# Tuning a minibinder against 5-formyltetrahydrofolate cyclo-ligase

The target is 5-formyltetrahydrofolate cyclo-ligase from Atopobiaceae.

Target sequence: MTVLTYVSVSSEVSTRMFIECALRDGKTVAVPRCMPGRRLEFVAITFLDQLIAAPFGLLEPPKELPALTEEQMDASICIVPALLVDTKGYRLGYGAGFYDRFLSTYPGKKICLAYQQNLSRETLPHTAFDVAVDMVITELDVLTCA

Starting binder sequence: MLEDLSKSEIQEYFAIVMLDLMEKGKTGNGKITEEEAKEVFKKYKKILPKEKYKKLKKVVLEFIKKQ

Predicted starting complex, target first:
């Protein structure tokens, strides 16, 4: 199984233990590299210490590592960051513009990690260009988005 | 050792468990059975404190029921 995931920084829901466990289980773990034009590409890593410092306090894979193939992307799931998420799967904050662009053509399942306090029961403002996630996982619940 | 899991660690375990379950459902008819979930739960029973394991199991079984 191939998992696309953000590498948590700042106040984001942590993914460090998730990444290490997934790698230990023999899963392919790919993390984002920012590209010109607010594009994301995902790059497979084998251990967290491979990551290097990037602008804005981010960690990115080394430049020489190749991005995932389209076939690998088609067979993947994606862990998506957010500051706020609603029960329909719409998100605000935390690079939402980059992820909405990426997810607009992404065929895999989209899962958001959020703290329960940041799960809105009311629909968040969104446009036709916003992409809803399929599932939200909190510390208390797993929600399939409708 | 895992007696005092943080809120973030609990979420990461839920995410890992759901990942394992979705992998199993991919090989079935797209729905996860309670039997398949119990096999995944065995992995985490040894890792999580008793109270957290019970909560994880309850949340996941409720998700399976709603499928």
């Amino acid at each position: 199984m191939t998992v696309l995931t953000y590498v948590s920084v700042s106040s984001e829901v942590s993914t460090r233990m998730f990444i290490e466990c997934a790698l230990r289980d023999g899963k392919t773990v790919a993390v984002p590299r920012c590209m010109p034009g607010r594009r994301l590409e995902f790059v497979a890593i084998t251990f967290l210490d491979q990551l290097i410092a990037a602008p804005f306090g981010l960690l990115e894979p080394p430049k020489e590592l190749p991005a995932l193939t389209e076939e690998q992307m088609d067979a993947s799931i994606c862990i998506v960051p957010a500051l706020l998420v609603d029960t329909k799967g719409y998100r605000l904050g935390y690079g939402a513009g980059f992820y909405d662009r990426f997810l607009s053509t992404y065929p895999g399942k989209k899962i958001c990690l959020a703290y329960q306090q940041n799960l809105s029961r009311e629909t968040l403002p969104h446009t036709a260009f916003d992409v809803a996630v399929d599932m939200v996982i909190t510390e208390l619940d797993v929600l399939t988005c409708a | 050792m895992l007696e005092d899991l943080s809120k973030s660690e609990i979420q990461e375990y839920f995410a890992i468990v759901m990942l394992d379950l979705m992998e199993k459902g991919k090989t079935g008819n797209g729905k996860i059975t309670e039997e398949e979930a119990k096999e995944v739960f065995k992995k985490y029973k040894k890792i999580l404190p008793k109270e957290k394991y019970k909560k994880l199991k309850k949340v996941v079984l409720e998700f399976i029921k709603k499928q």

Every structure and outcome here is a model's prediction rather than an experimental measurement.

## Binder helices 1 and 3

Is the binder predicted to attach better after the swap E12->D in helix 1?

Result: No, about as before. The shorter aspartate keeps target M17 and F18 but loses S14, T15 and hydrogen bonds to the backbone of R16 and M17. The full network appears dispensable, but with nothing gained, E12 stays.

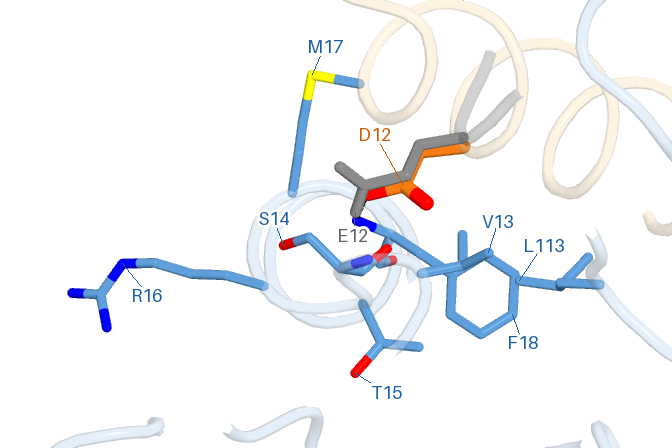
E12->D beside target S14 through F18, with the old side chain gray, the new one orange and target residues blue. Dashes in these pictures mark polar contacts in a single prediction; the description keeps to bonds found in a majority of the models.

Does V59->I, in helix 3, give better predicted affinity than the starting design has?

Result: No, about equal affinity. Isoleucine keeps target D141 and trades V142 for L140, plausibly an even exchange of nonpolar partners. The swap is set aside.

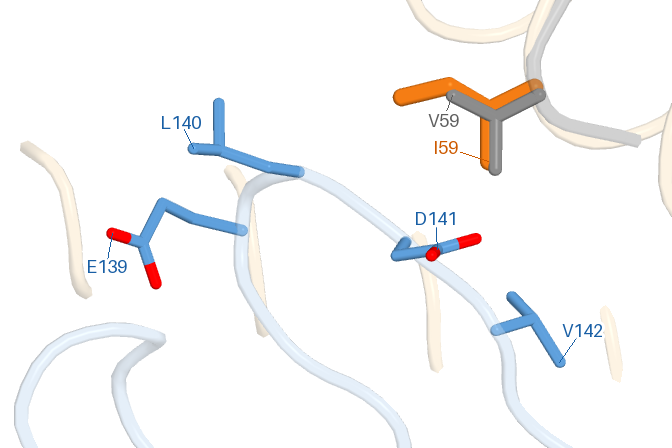
V59->I near target L140, D141 and V142.

Would L19->I, in helix 1, be a gain or a loss for modelled binding?

Result: Neither one. Isoleucine branches closer to the backbone and no longer reaches target M1 or V3. It still meets F18, K27 and I77, which seems enough here. L19 stays.

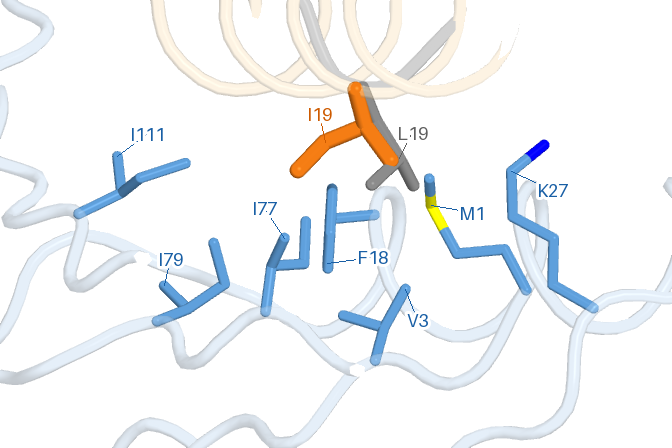
L19->I among target M1, V3, F18, K27 and I77.

## Around target L113, I137 and F18

After Q11->I in helix 1, is the binder expected to attach better?

Result: Yes, far better. Glutamine touches target V13, T138 and E139 and hydrogen-bonds to the backbone of A114. Isoleucine gives up that bond, keeps the other contacts and adds L113, Y115 and I137, while binder M22 gains target I77 and M135. Covering this largely hydrophobic patch is probably worth more than the hydrogen bond. This variant becomes the best design so far.

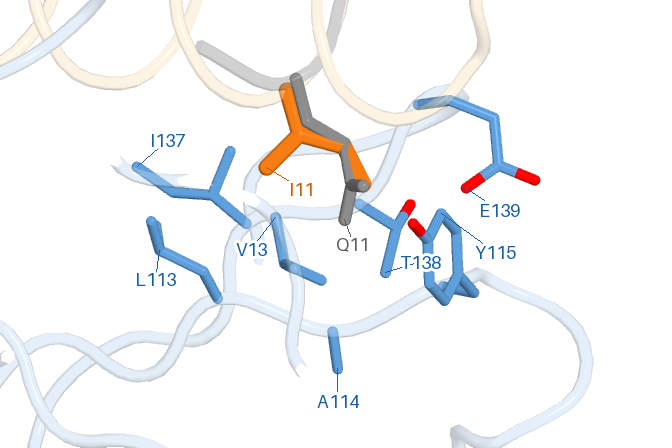
Q11->I among target V13, L113, A114, Y115 and I137.

Does A15->G, a turn along the helix, improve predicted affinity over the best design so far?

Result: No, affinity is about equal. Alanine rests against target F18, whereas glycine only grazes F18 and I137. The methyl group seems to contribute little, though A15 is kept.

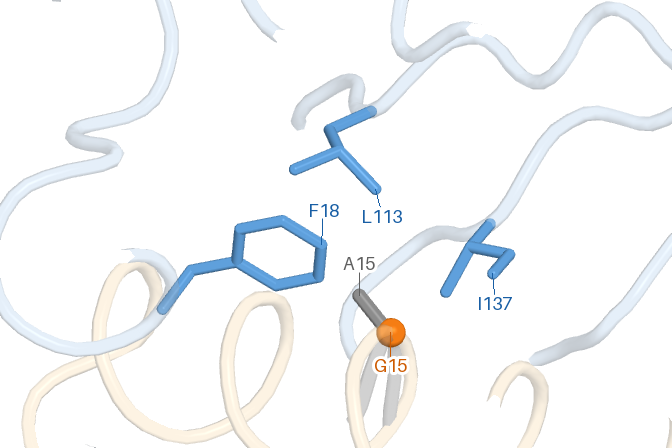
A15->G near target F18, L113 and I137.

Would I11->Y be a gain or a loss for computed binding?

Result: A large loss. Tyrosine keeps target V13, L113 and Y115 and hydrogen-bonds to the backbone of S14, but leaves I137, T138 and E139. Binder K7 also loses target Y115 and E139, and binder S8 its bond to S14. The ring may be too bulky to sit where isoleucine does.

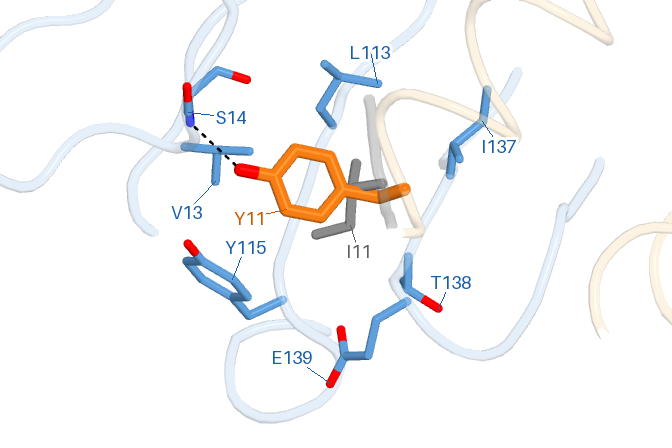
I11->Y with target V13, S14, L113, Y115 and I137.

Is the binder predicted to hold the target better with I11->K?

Result: No, it attaches less well. Lysine forms a salt bridge with target E139 and touches A114, but loses L113 and I137. Pairing charges apparently does not repay the lost hydrophobic contact, so I11 stays.

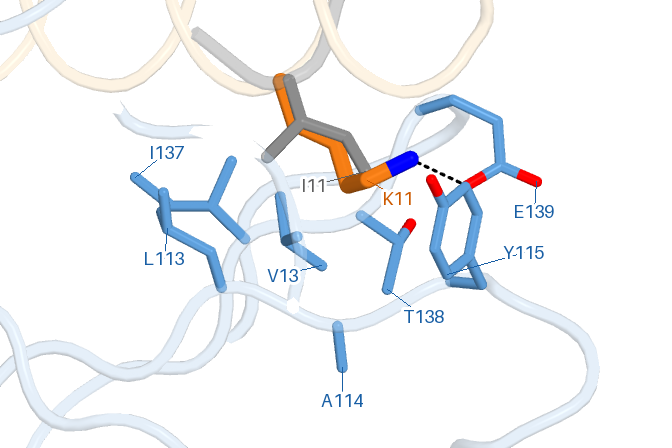
I11->K with target L113, A114, I137 and E139.

Does I16->L, in helix 1, give better modelled affinity than the best design so far?

Result: Yes, better affinity. Leucine retains isoleucine's contacts with target F18 and C21 and extends to A22 on the same target helix. That reach may explain the gain, as may leucine's greater preference for helices. L16 is carried forward alongside I11.

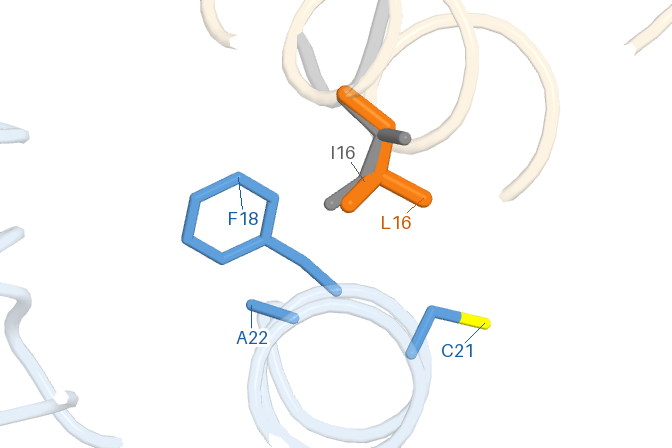
I16->L beside target F18, C21 and A22.

## The target stretch from M135 to V142

With I11 and L16 in place, would V59->I be a predicted gain or loss?

Result: A loss. Isoleucine adds target L140 to valine's D141 and V142, but binder F63 loses V142. The same swap is neutral in the starting design, so the effect of the extra bulk may depend on how helix 3 settles in each setting. V59 stays.

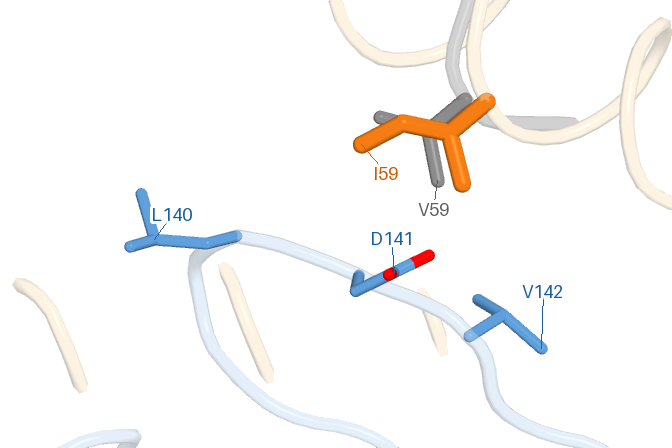
V59->I beside target L140, D141 and V142.

Is attachment expected to improve after M18->F in binder helix 1?

Result: No, it weakens. Methionine lies across target M135, I137 and V142, and phenylalanine misses I137. Binder M22 also loses target I111, and binder F63 loses V142, although new contacts form at target M1. A flexible chain probably follows this strand surface better than a rigid ring. M18 is kept.

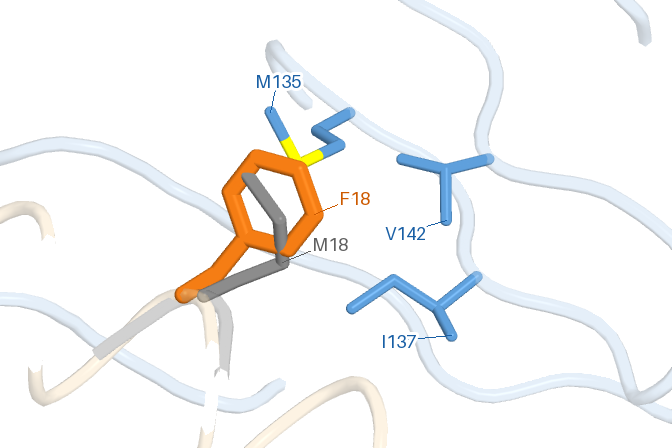
M18->F against target M135, I137 and V142.

## The far end of binder helix 1

Does E23->Y give better computed affinity than the best design so far?

Result: No, poorer affinity. Both side chains touch target M1, but tyrosine cannot form glutamate's salt bridge to K27. That may be only part of the reason, since the bridge also disappears in the E12->D variant without a clear cost. E23 stays.

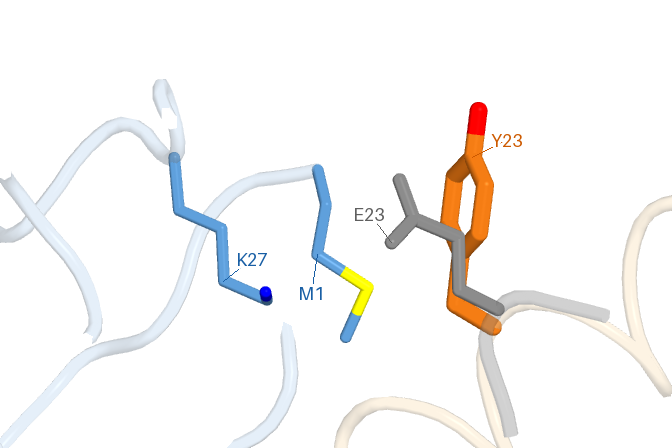
E23->Y near target M1 and K27.

Would M22->E be a gain or a loss for predicted binding?

Result: Neither one. Glutamate keeps target I77 and exchanges I111 and M135 for a salt bridge with K109. Other contacts come and go across the interface, and the changes seem to cancel. M22 is retained.

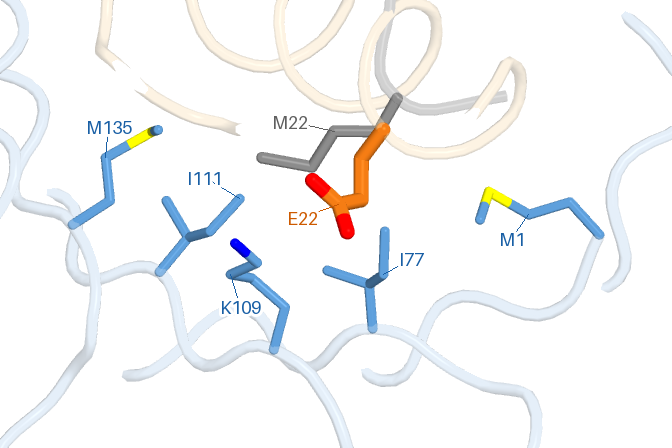
M22->E among target I77, K109, I111 and M135.

## The near end and middle of binder helix 1

In the model, does the binder attach better after F14->E?

Result: No, about as before. Glutamate touches target I137 and E139, as phenylalanine does, and binder K66 gains a salt bridge with target D141. The aromatic ring appears unnecessary, but the swap is not adopted.

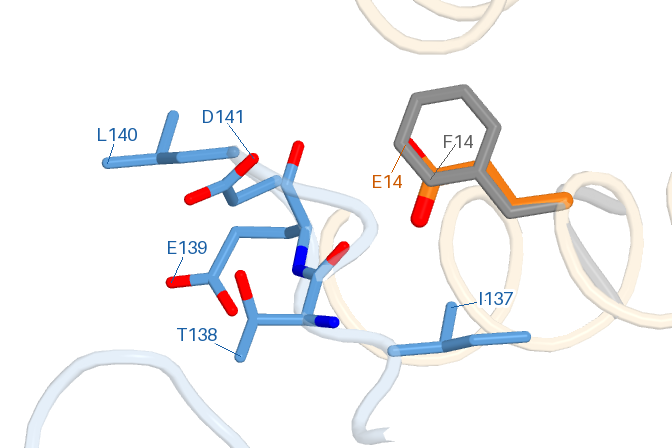
F14->E alongside target I137 through D141.

Does I11->Q, restoring the starting residue with L16 present, improve predicted affinity?

Result: No, affinity is poorer. Glutamine hydrogen-bonds to the backbone of target A114 and I137 but loses the nonpolar contact with L113 and I137. Of the residues tried here, only isoleucine nestles against both, which may be why it does best. I11 stays.

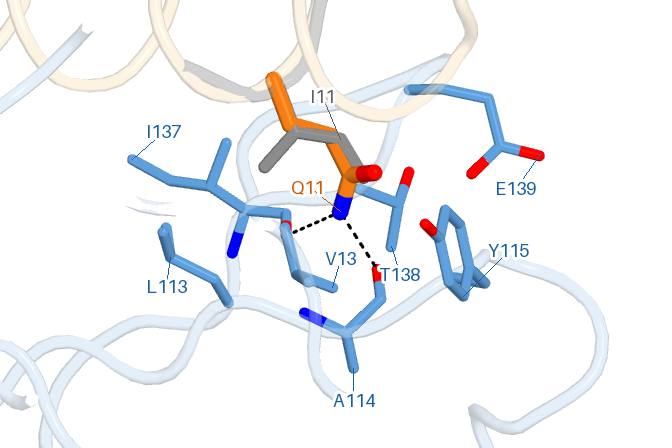
I11->Q among target V13, L113, A114 and I137.

Would Y13->T be a gain or a loss for modelled binding?

Result: A loss. Tyrosine lies against target M17, which the smaller threonine hardly reaches. Aromatic rings pair well with methionine, and threonine is less suited to helices, so either effect could contribute. Y13 is kept.

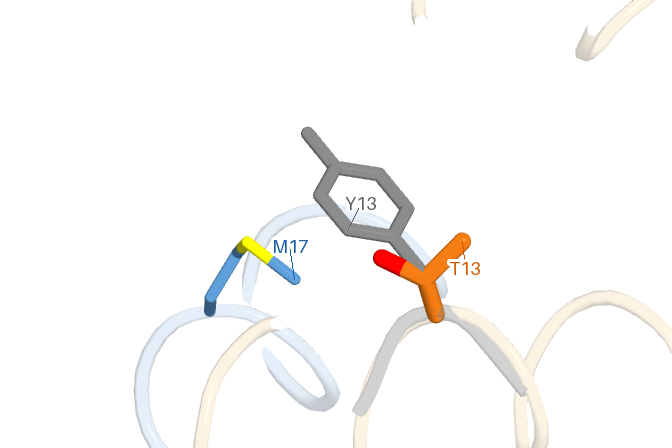
Y13->T beside target M17.

Is the binder predicted to attach better with E9->D?

Result: No, less well. In the best design so far, E9 also leans on target M17. Aspartate has the same charge but makes only glancing contact, which suggests that length or helix preference matters here. E9 stays.

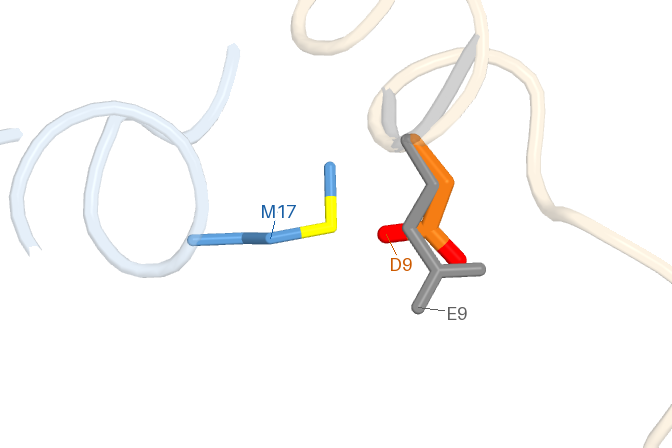
E9->D beside target M17.

Does L19->V give better expected affinity than the best design so far?

Result: No, poorer affinity. Valine keeps target F18 and K27 but loses M1, V3 and I77, and several contacts shift elsewhere. Isoleucine, tolerated in the starting design, still reaches I77, so valine may simply be too short. L19 stays.

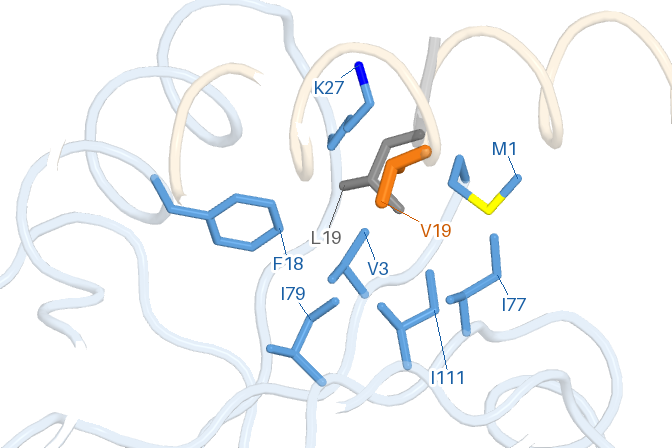
L19->V among target M1, V3, F18, K27 and I77.

## The whole interface

The best design overall combines Q11->I and I16->L. It is predicted to bind far better than the starting design, and its interface is modelled with confidence.

Final binder sequence: MLEDLSKSEIIEYFALVMLDLMEKGKTGNGKITEEEAKEVFKKYKKILPKEKYKKLKKVVLEFIKKQ

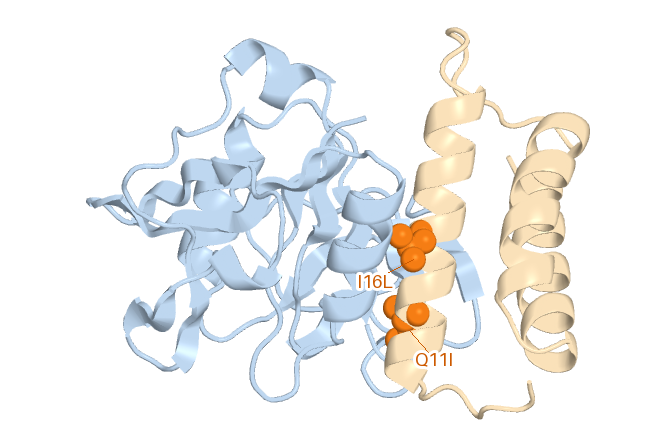
The final complex, with the target pale blue, the binder pale orange and the changed side chains I11 and L16 as orange spheres.

The predictions favor a binder whose first helix carries well-fitted hydrophobic side chains. Position 11 matters most among those varied: isoleucine covers target L113 and I137, while glutamine, lysine and especially tyrosine do worse despite their polar bonds. Leucine is favored at 16 for target F18, C21 and A22, methionine at 18 for the strand surface around I137, and leucine or isoleucine at 19 to reach I77.

Around that core, the predictions favor binder E9 and Y13 against target M17, E23 near target K27, and valine at 59. Binder positions 12, 14, 15 and 22 each tolerate the swap tried there. The changes to avoid are shorter side chains at 9, 13 and 19, aromatic rings at 11, 18 and 23, and isoleucine at 59 once I11 and L16 are present.